# Mutating a minibinder against a bacterial response regulator

The surface covered by this binder lies on a bacterial two-component system response regulator, possibly a single domain of the protein. It spans helices and adjoining loops, where nonpolar and aromatic side chains sit beside several acidic ones.

Target sequence: MDQKKILIADDNENIREALTYLLEDEGYKLSLAKDGAETLKKVKEVHPDILFLDIMMPEINGYDVCKTIKSDPSLKDVYIIMLTAKGQVAEQERGKEVGADEYIVKPFSPMEILTKIKNILDA

Starting binder, a three-helix minibinder of 68 residues: MSAEDRRFEYEAVALLQLEEFTQEAKRILERWRAAKGNPAEQRRAEEELRAVVERFRDEVRRIEYPGQ

Every structure and outcome described here was computed, and no affinity was measured. Each mutant was built on the parent sequence, meaning the best design so far, and replaced it only if predicted affinity was higher.

## I63W and E64L

Both mutations fell in binder helix 3. The starting design had no reliable pose, so the contacts of its Ile63 and Glu64 were unknown. Predicted affinity was lower. The mutant could not be placed confidently either, leaving the cause unclear.

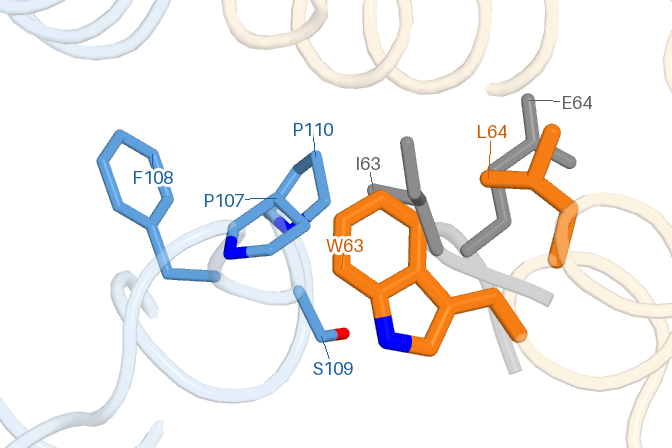
I63W and E64L near target Pro107 to Pro110, with old side chains gray, new ones orange and target residues blue. In every panel, a dashed line is a polar contact in that particular model; a bond that most other predictions lack is treated as absent in the text.

## R6L and L16R

Binder Arg6 and Leu16, in helix 1 and without known partners, traded identities. This lowered predicted affinity, again with no dependable pose to interpret.

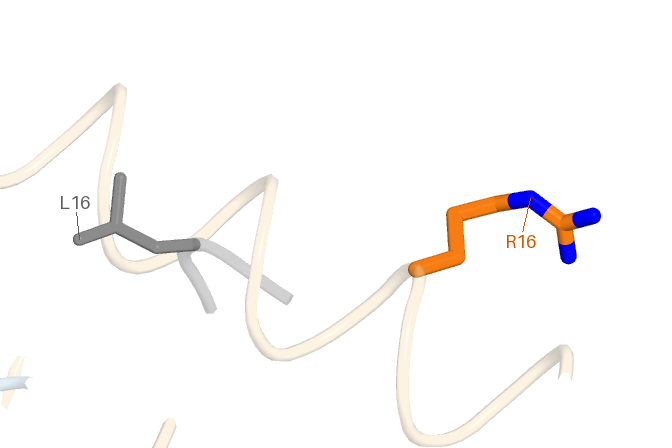
L16R, with the old binder laid onto the new pose.

## R33E and I63N

These mutations reversed a charge in helix 2 and made a helix 3 position polar. The original contacts were unknown. Predicted affinity fell, and the binder's placement remained uncertain.

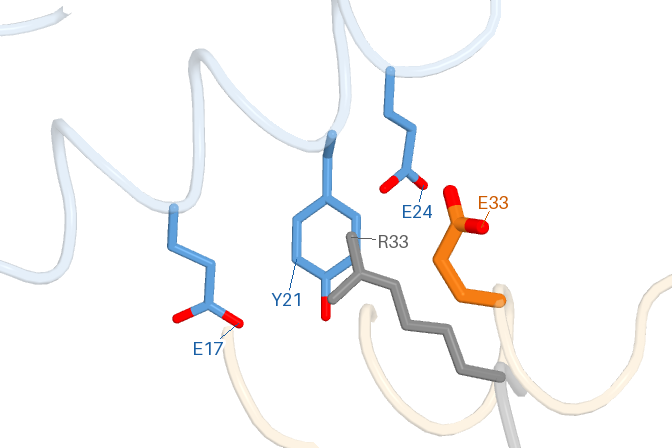
R33E near target Glu17, Tyr21 and Glu24.

## E9K and E64L

Binder Glu9 in helix 1 and Glu64 in helix 3, neither with an assignable partner, were replaced together. Predicted affinity was higher, and both mutations entered the parent sequence.

In the now credible pose, binder Lys9 lay against target Tyr21 and Leu22 and formed a salt bridge with Asp25. Binder Leu64 made no consistent contact. Placing a positive charge near an acid plausibly relieved repulsion, although neither mutation was tested alone.

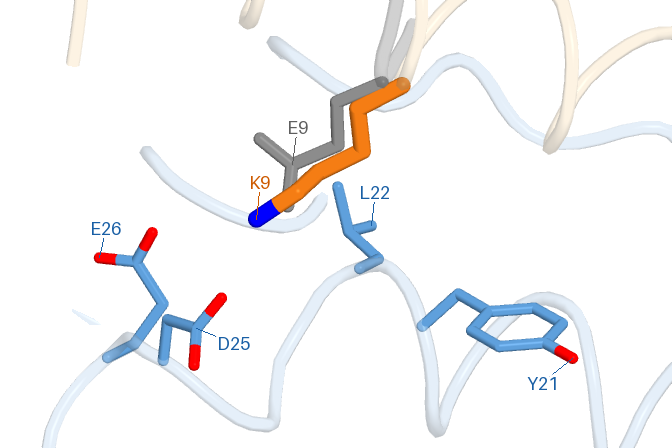
E9K beside target Tyr21, Leu22, Asp25 and Glu26.

## K9Y and Q17Y

In helix 1, Lys9 paired with target Asp25, while binder Gln17 touched target Ile15, Pro107 and Phe108 and hydrogen-bonded to the Phe108 backbone. With tyrosine at both positions, predicted affinity was far lower. The pose became unreliable, perhaps through lost polar interactions or crowding by either ring.

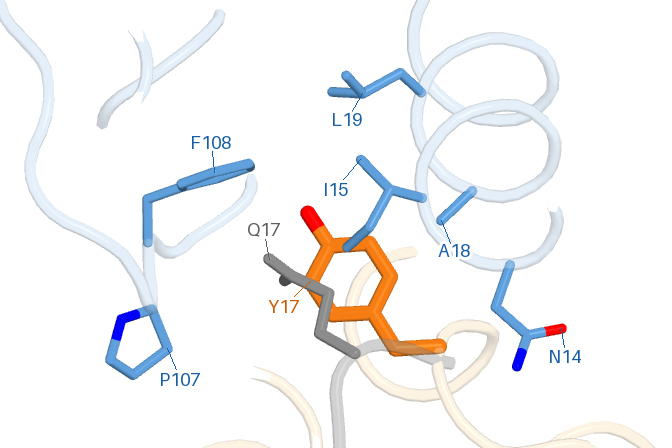
Q17Y among target Ile15, Ala18, Pro107 and Phe108.

## L16M and R62E

Binder Leu16 rested on target Glu17, Ala18 and Tyr21, and binder Arg62 in helix 3 hydrogen-bonded to the target Pro107 backbone. Predicted affinity hardly moved, so neither mutation was kept.

Methionine retained leucine's partners, glutamate made no stable contact, and binder Val13 gained target Phe108. The arginine's bond was apparently dispensable, or its loss was offset.

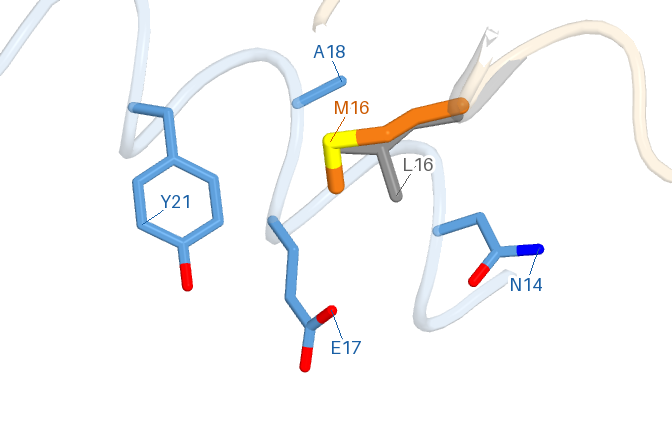
L16M near target Asn14, Glu17, Ala18 and Tyr21.

## E19Y

Glu19, in binder helix 2, hydrogen-bonded to target Asn14. Tyrosine left predicted affinity about the same and was not retained. It packed against Asn14 instead, while binder Pro66 lost target Ser109, suggesting a roughly even trade.

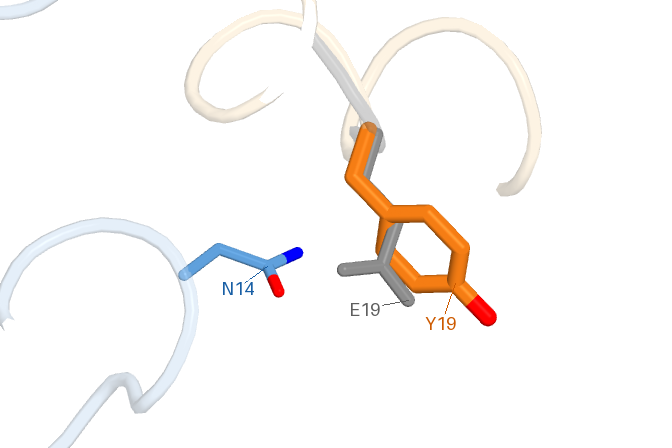
E19Y beside target Asn14.

## V13Y

Binder Val13 in helix 1 nestled among target Ala18, Leu22 and Pro110. Predicted affinity dropped sharply with tyrosine. No trustworthy pose remained, probably because this nonpolar hollow could not accommodate a large ring with a polar tip.

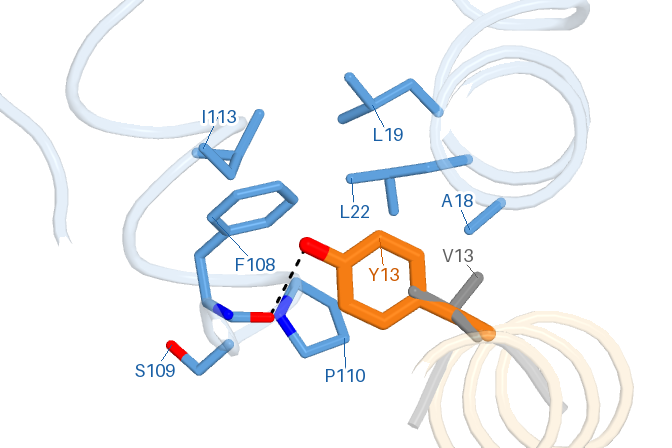
V13Y among target Ala18, Leu22, Phe108 and Pro110.

## L29Y

Leu29, in binder helix 2, had no consistent target contact. Tyrosine gave higher predicted affinity and was carried forward.

It packed against target Tyr21 and Glu24 and hydrogen-bonded to Glu24, so its reach and hydroxyl probably helped. Elsewhere, contacts rearranged: binder Thr22 replaced Glu19 in bonding to target Asn14, and binder Val13 gained target Phe108.

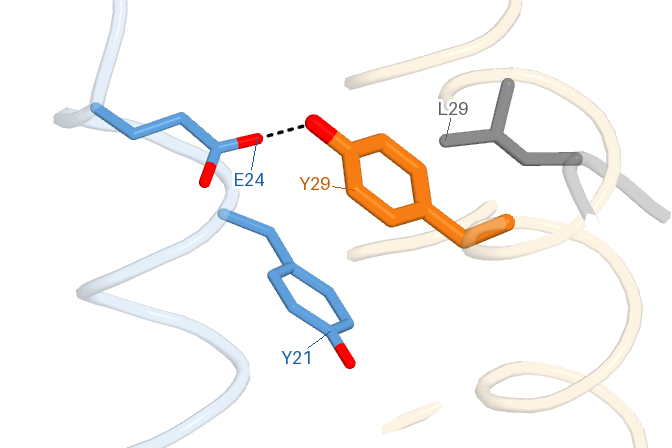
L29Y near target Tyr21 and Glu24, with the old binder laid onto the new pose.

## T22A

Binder Thr22 in helix 2 both touched and hydrogen-bonded to target Asn14. With alanine, predicted affinity was far higher, making this the new parent sequence.

Alanine still touched Asn14, and binder Glu30 gained packing against target Tyr21. The smaller side chain may have let the helix settle better. A hydrogen bond does not always repay the cost of stripping water from its partners.

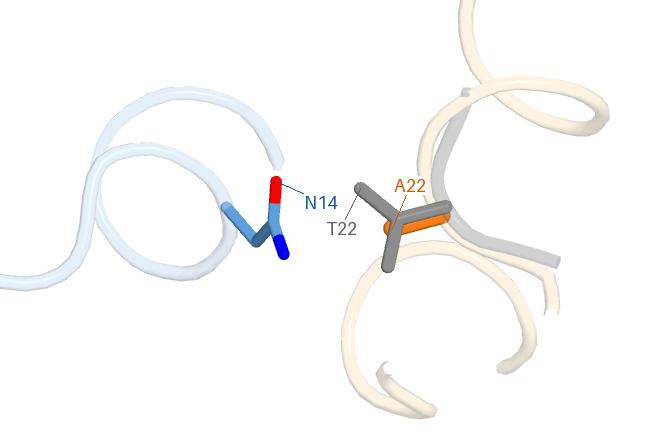
T22A beside target Asn14.

## E46I

Glu46, in binder helix 3, had no regular partner on the target. Isoleucine lowered predicted affinity greatly.

It found no partner either, but the pose shifted: binder Tyr10 lost target Leu114, and binder Val13 lost target Ala18 and Phe108, while other helix 1 contacts formed. The contacts did not explain what caused this shift.

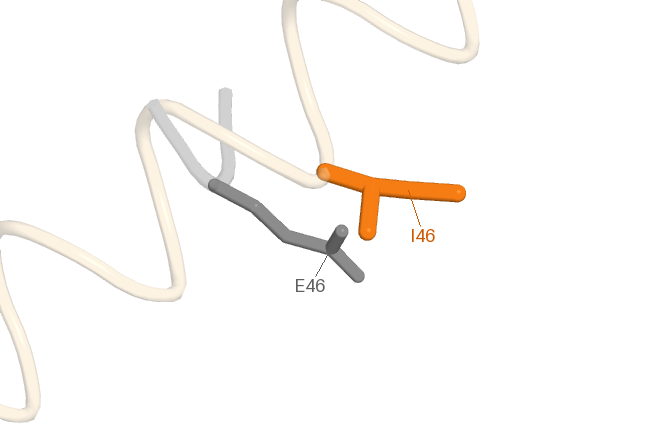
E46I, with the old binder laid onto the new pose.

## K26L

From helix 2, binder Lys26 formed salt bridges with target Glu13 and Glu17 and lay against Glu17 and Tyr21. The leucine mutant had much lower predicted affinity. It could not be placed reliably, probably because leucine offered those acids no countercharge.

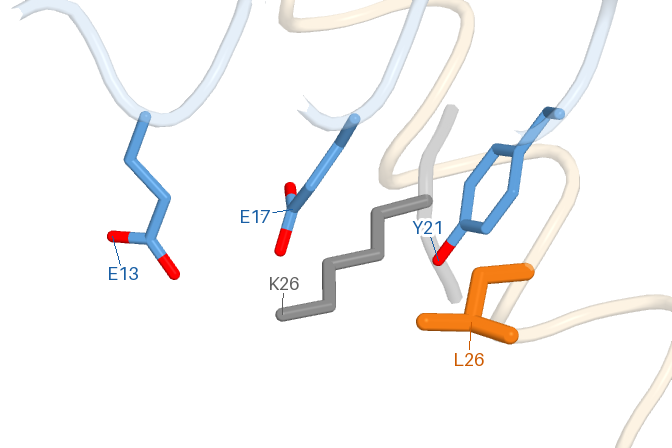
K26L laid onto the parent's pose, near target Glu13, Glu17 and Tyr21.

## E30R

Binder Glu30 in helix 2 touched and hydrogen-bonded to target Tyr21. Reversing its charge left predicted affinity essentially unchanged, and the parent sequence stood. The new arginine only grazed Tyr21, but a salt bridge from binder Arg33 to target Asp25 may have compensated.

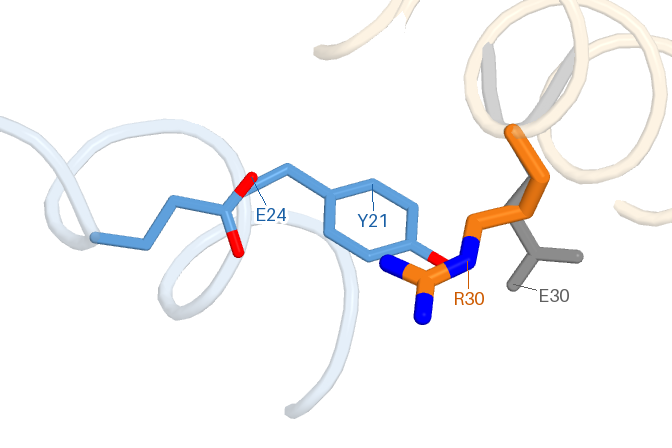
E30R near target Tyr21 and Glu24.

## I63L

Ile63, in binder helix 3, rested on target Pro107. Its isomer leucine gave far lower predicted affinity.

Leucine kept that contact and took over a backbone hydrogen bond to target Ser109 from binder Leu64. Helix 2 lost some packing against target Tyr21 and Glu24. Altered branching may have nudged the binder, though these changes hardly explained so large a drop.

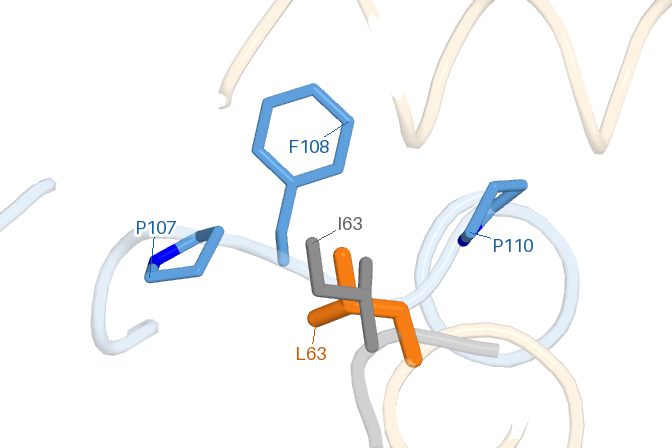
I63L beside target Pro107, Phe108 and Pro110.

## E19W

By now, binder Glu19 only brushed target Asn14. Predicted affinity fell steeply with tryptophan.

The ring reached target Asn12, Asn14 and Ile15, but binder Ala22 lost Asn14, and binder Lys26 lost its salt bridge to target Glu13 and its packing on Glu17. Tyrosine had been tolerated in an earlier parent, so the larger ring may have displaced more valuable neighbors.

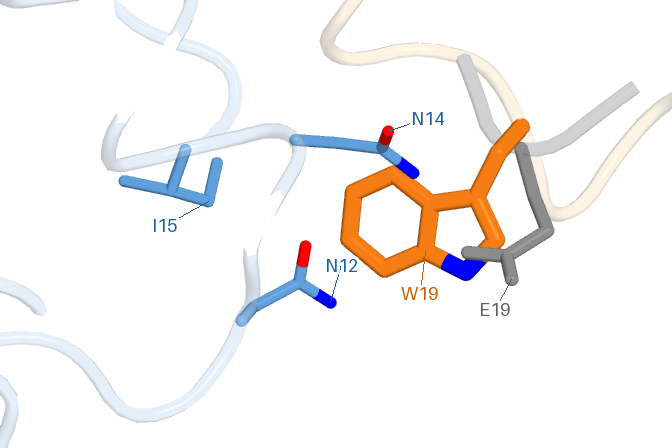
E19W near target Asn12, Asn14 and Ile15.

## Y29F and Y65F

Binder Tyr29 lay against target Tyr21 and hydrogen-bonded to Glu24, while Tyr65, in a binder loop, touched target Met111. Removing both hydroxyls made predicted affinity much lower and the pose uncertain. Losing the Glu24 bond was a plausible cause, but the mutations were not separated.

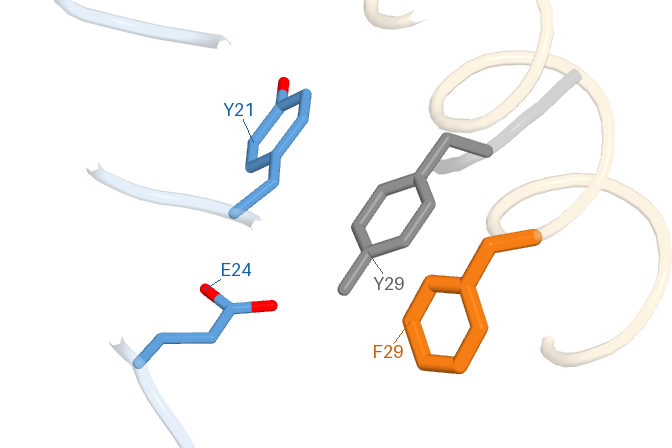
Y29F laid onto the parent's pose, near target Tyr21 and Glu24.

## K26Y

Binder Lys26, still paired with target Glu13 and Glu17, became tyrosine. Predicted affinity was far lower, and no dependable pose emerged. Together with the leucine result, this suggested that the position needed its positive charge.

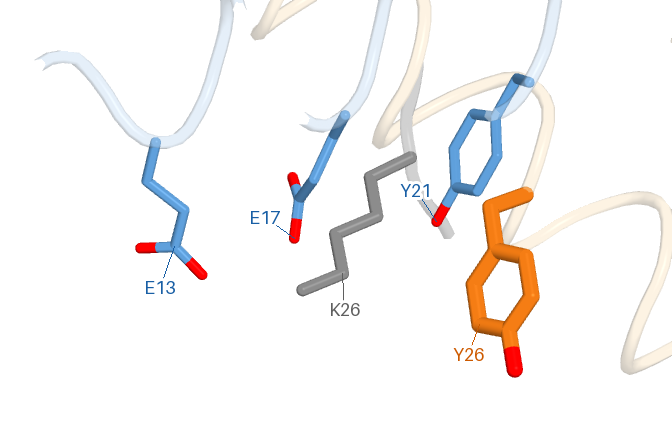
K26Y laid onto the parent's pose, near target Glu13, Glu17 and Tyr21.

## F21P and E30I

In binder helix 2, Phe21 had no stable target contact, whereas Glu30 touched and hydrogen-bonded to target Tyr21. Predicted affinity rose, and both mutations were kept.

Proline made no steady contact, and isoleucine only skimmed target Tyr21. Binder Lys9 gained packing on target Tyr21 and Leu22, and binder Arg33 paired with target Asp25, while binder Leu64 lost its bond to target Ser109. The benefit was probably indirect and could not be assigned to either mutation.

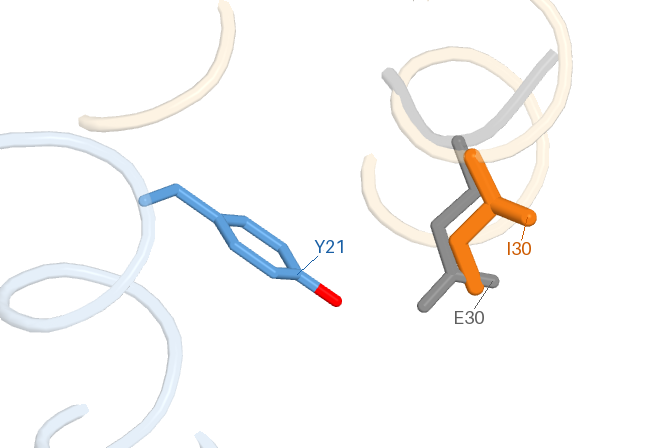
E30I beside target Tyr21.

## The resulting design

The best design carried E9K, F21P, T22A, L29Y, E30I and E64L. It had a confidently modelled interface and far higher predicted affinity than the start.

Final sequence: MSAEDRRFKYEAVALLQLEEPAQEAKRIYIRWRAAKGNPAEQRRAEEELRAVVERFRDEVRRILYPGQ

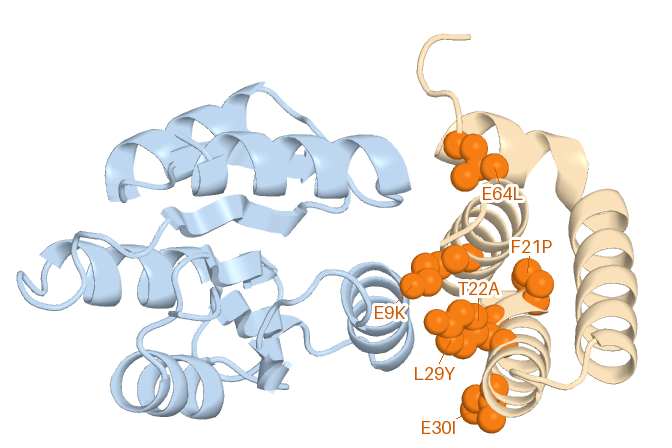
The final complex, with the target pale blue, the binder pale orange and side chains differing from the start as orange spheres.

## What this target wants from a binder

The predictions favored nonpolar packing from binder Tyr10, a compact Val13 and Leu16 across target Ala18, Tyr21, Leu22, Phe108 and Pro110, with binder Gln17 bonding to the target Phe108 backbone. Binder Ile63, Leu64 and Pro66 covered target Pro107, Pro110 and Ser109, respectively.

Around this patch, they favored positive charges: binder Lys9 facing target Asp25, binder Lys26 facing target Glu13 and Glu17, and binder Arg33 facing target Glu24 and Asp25. They also preferred a small residue at binder position 22 and a tyrosine at 29 that reached target Tyr21 and Glu24.

The changes to avoid in the binder, according to these predictions, were a bulky ring at 13, tryptophan at 19 and uncharged replacements at 26. I63L and E46I were also strongly disfavored, so neither chemical similarity nor a lack of target contact made a mutation safe.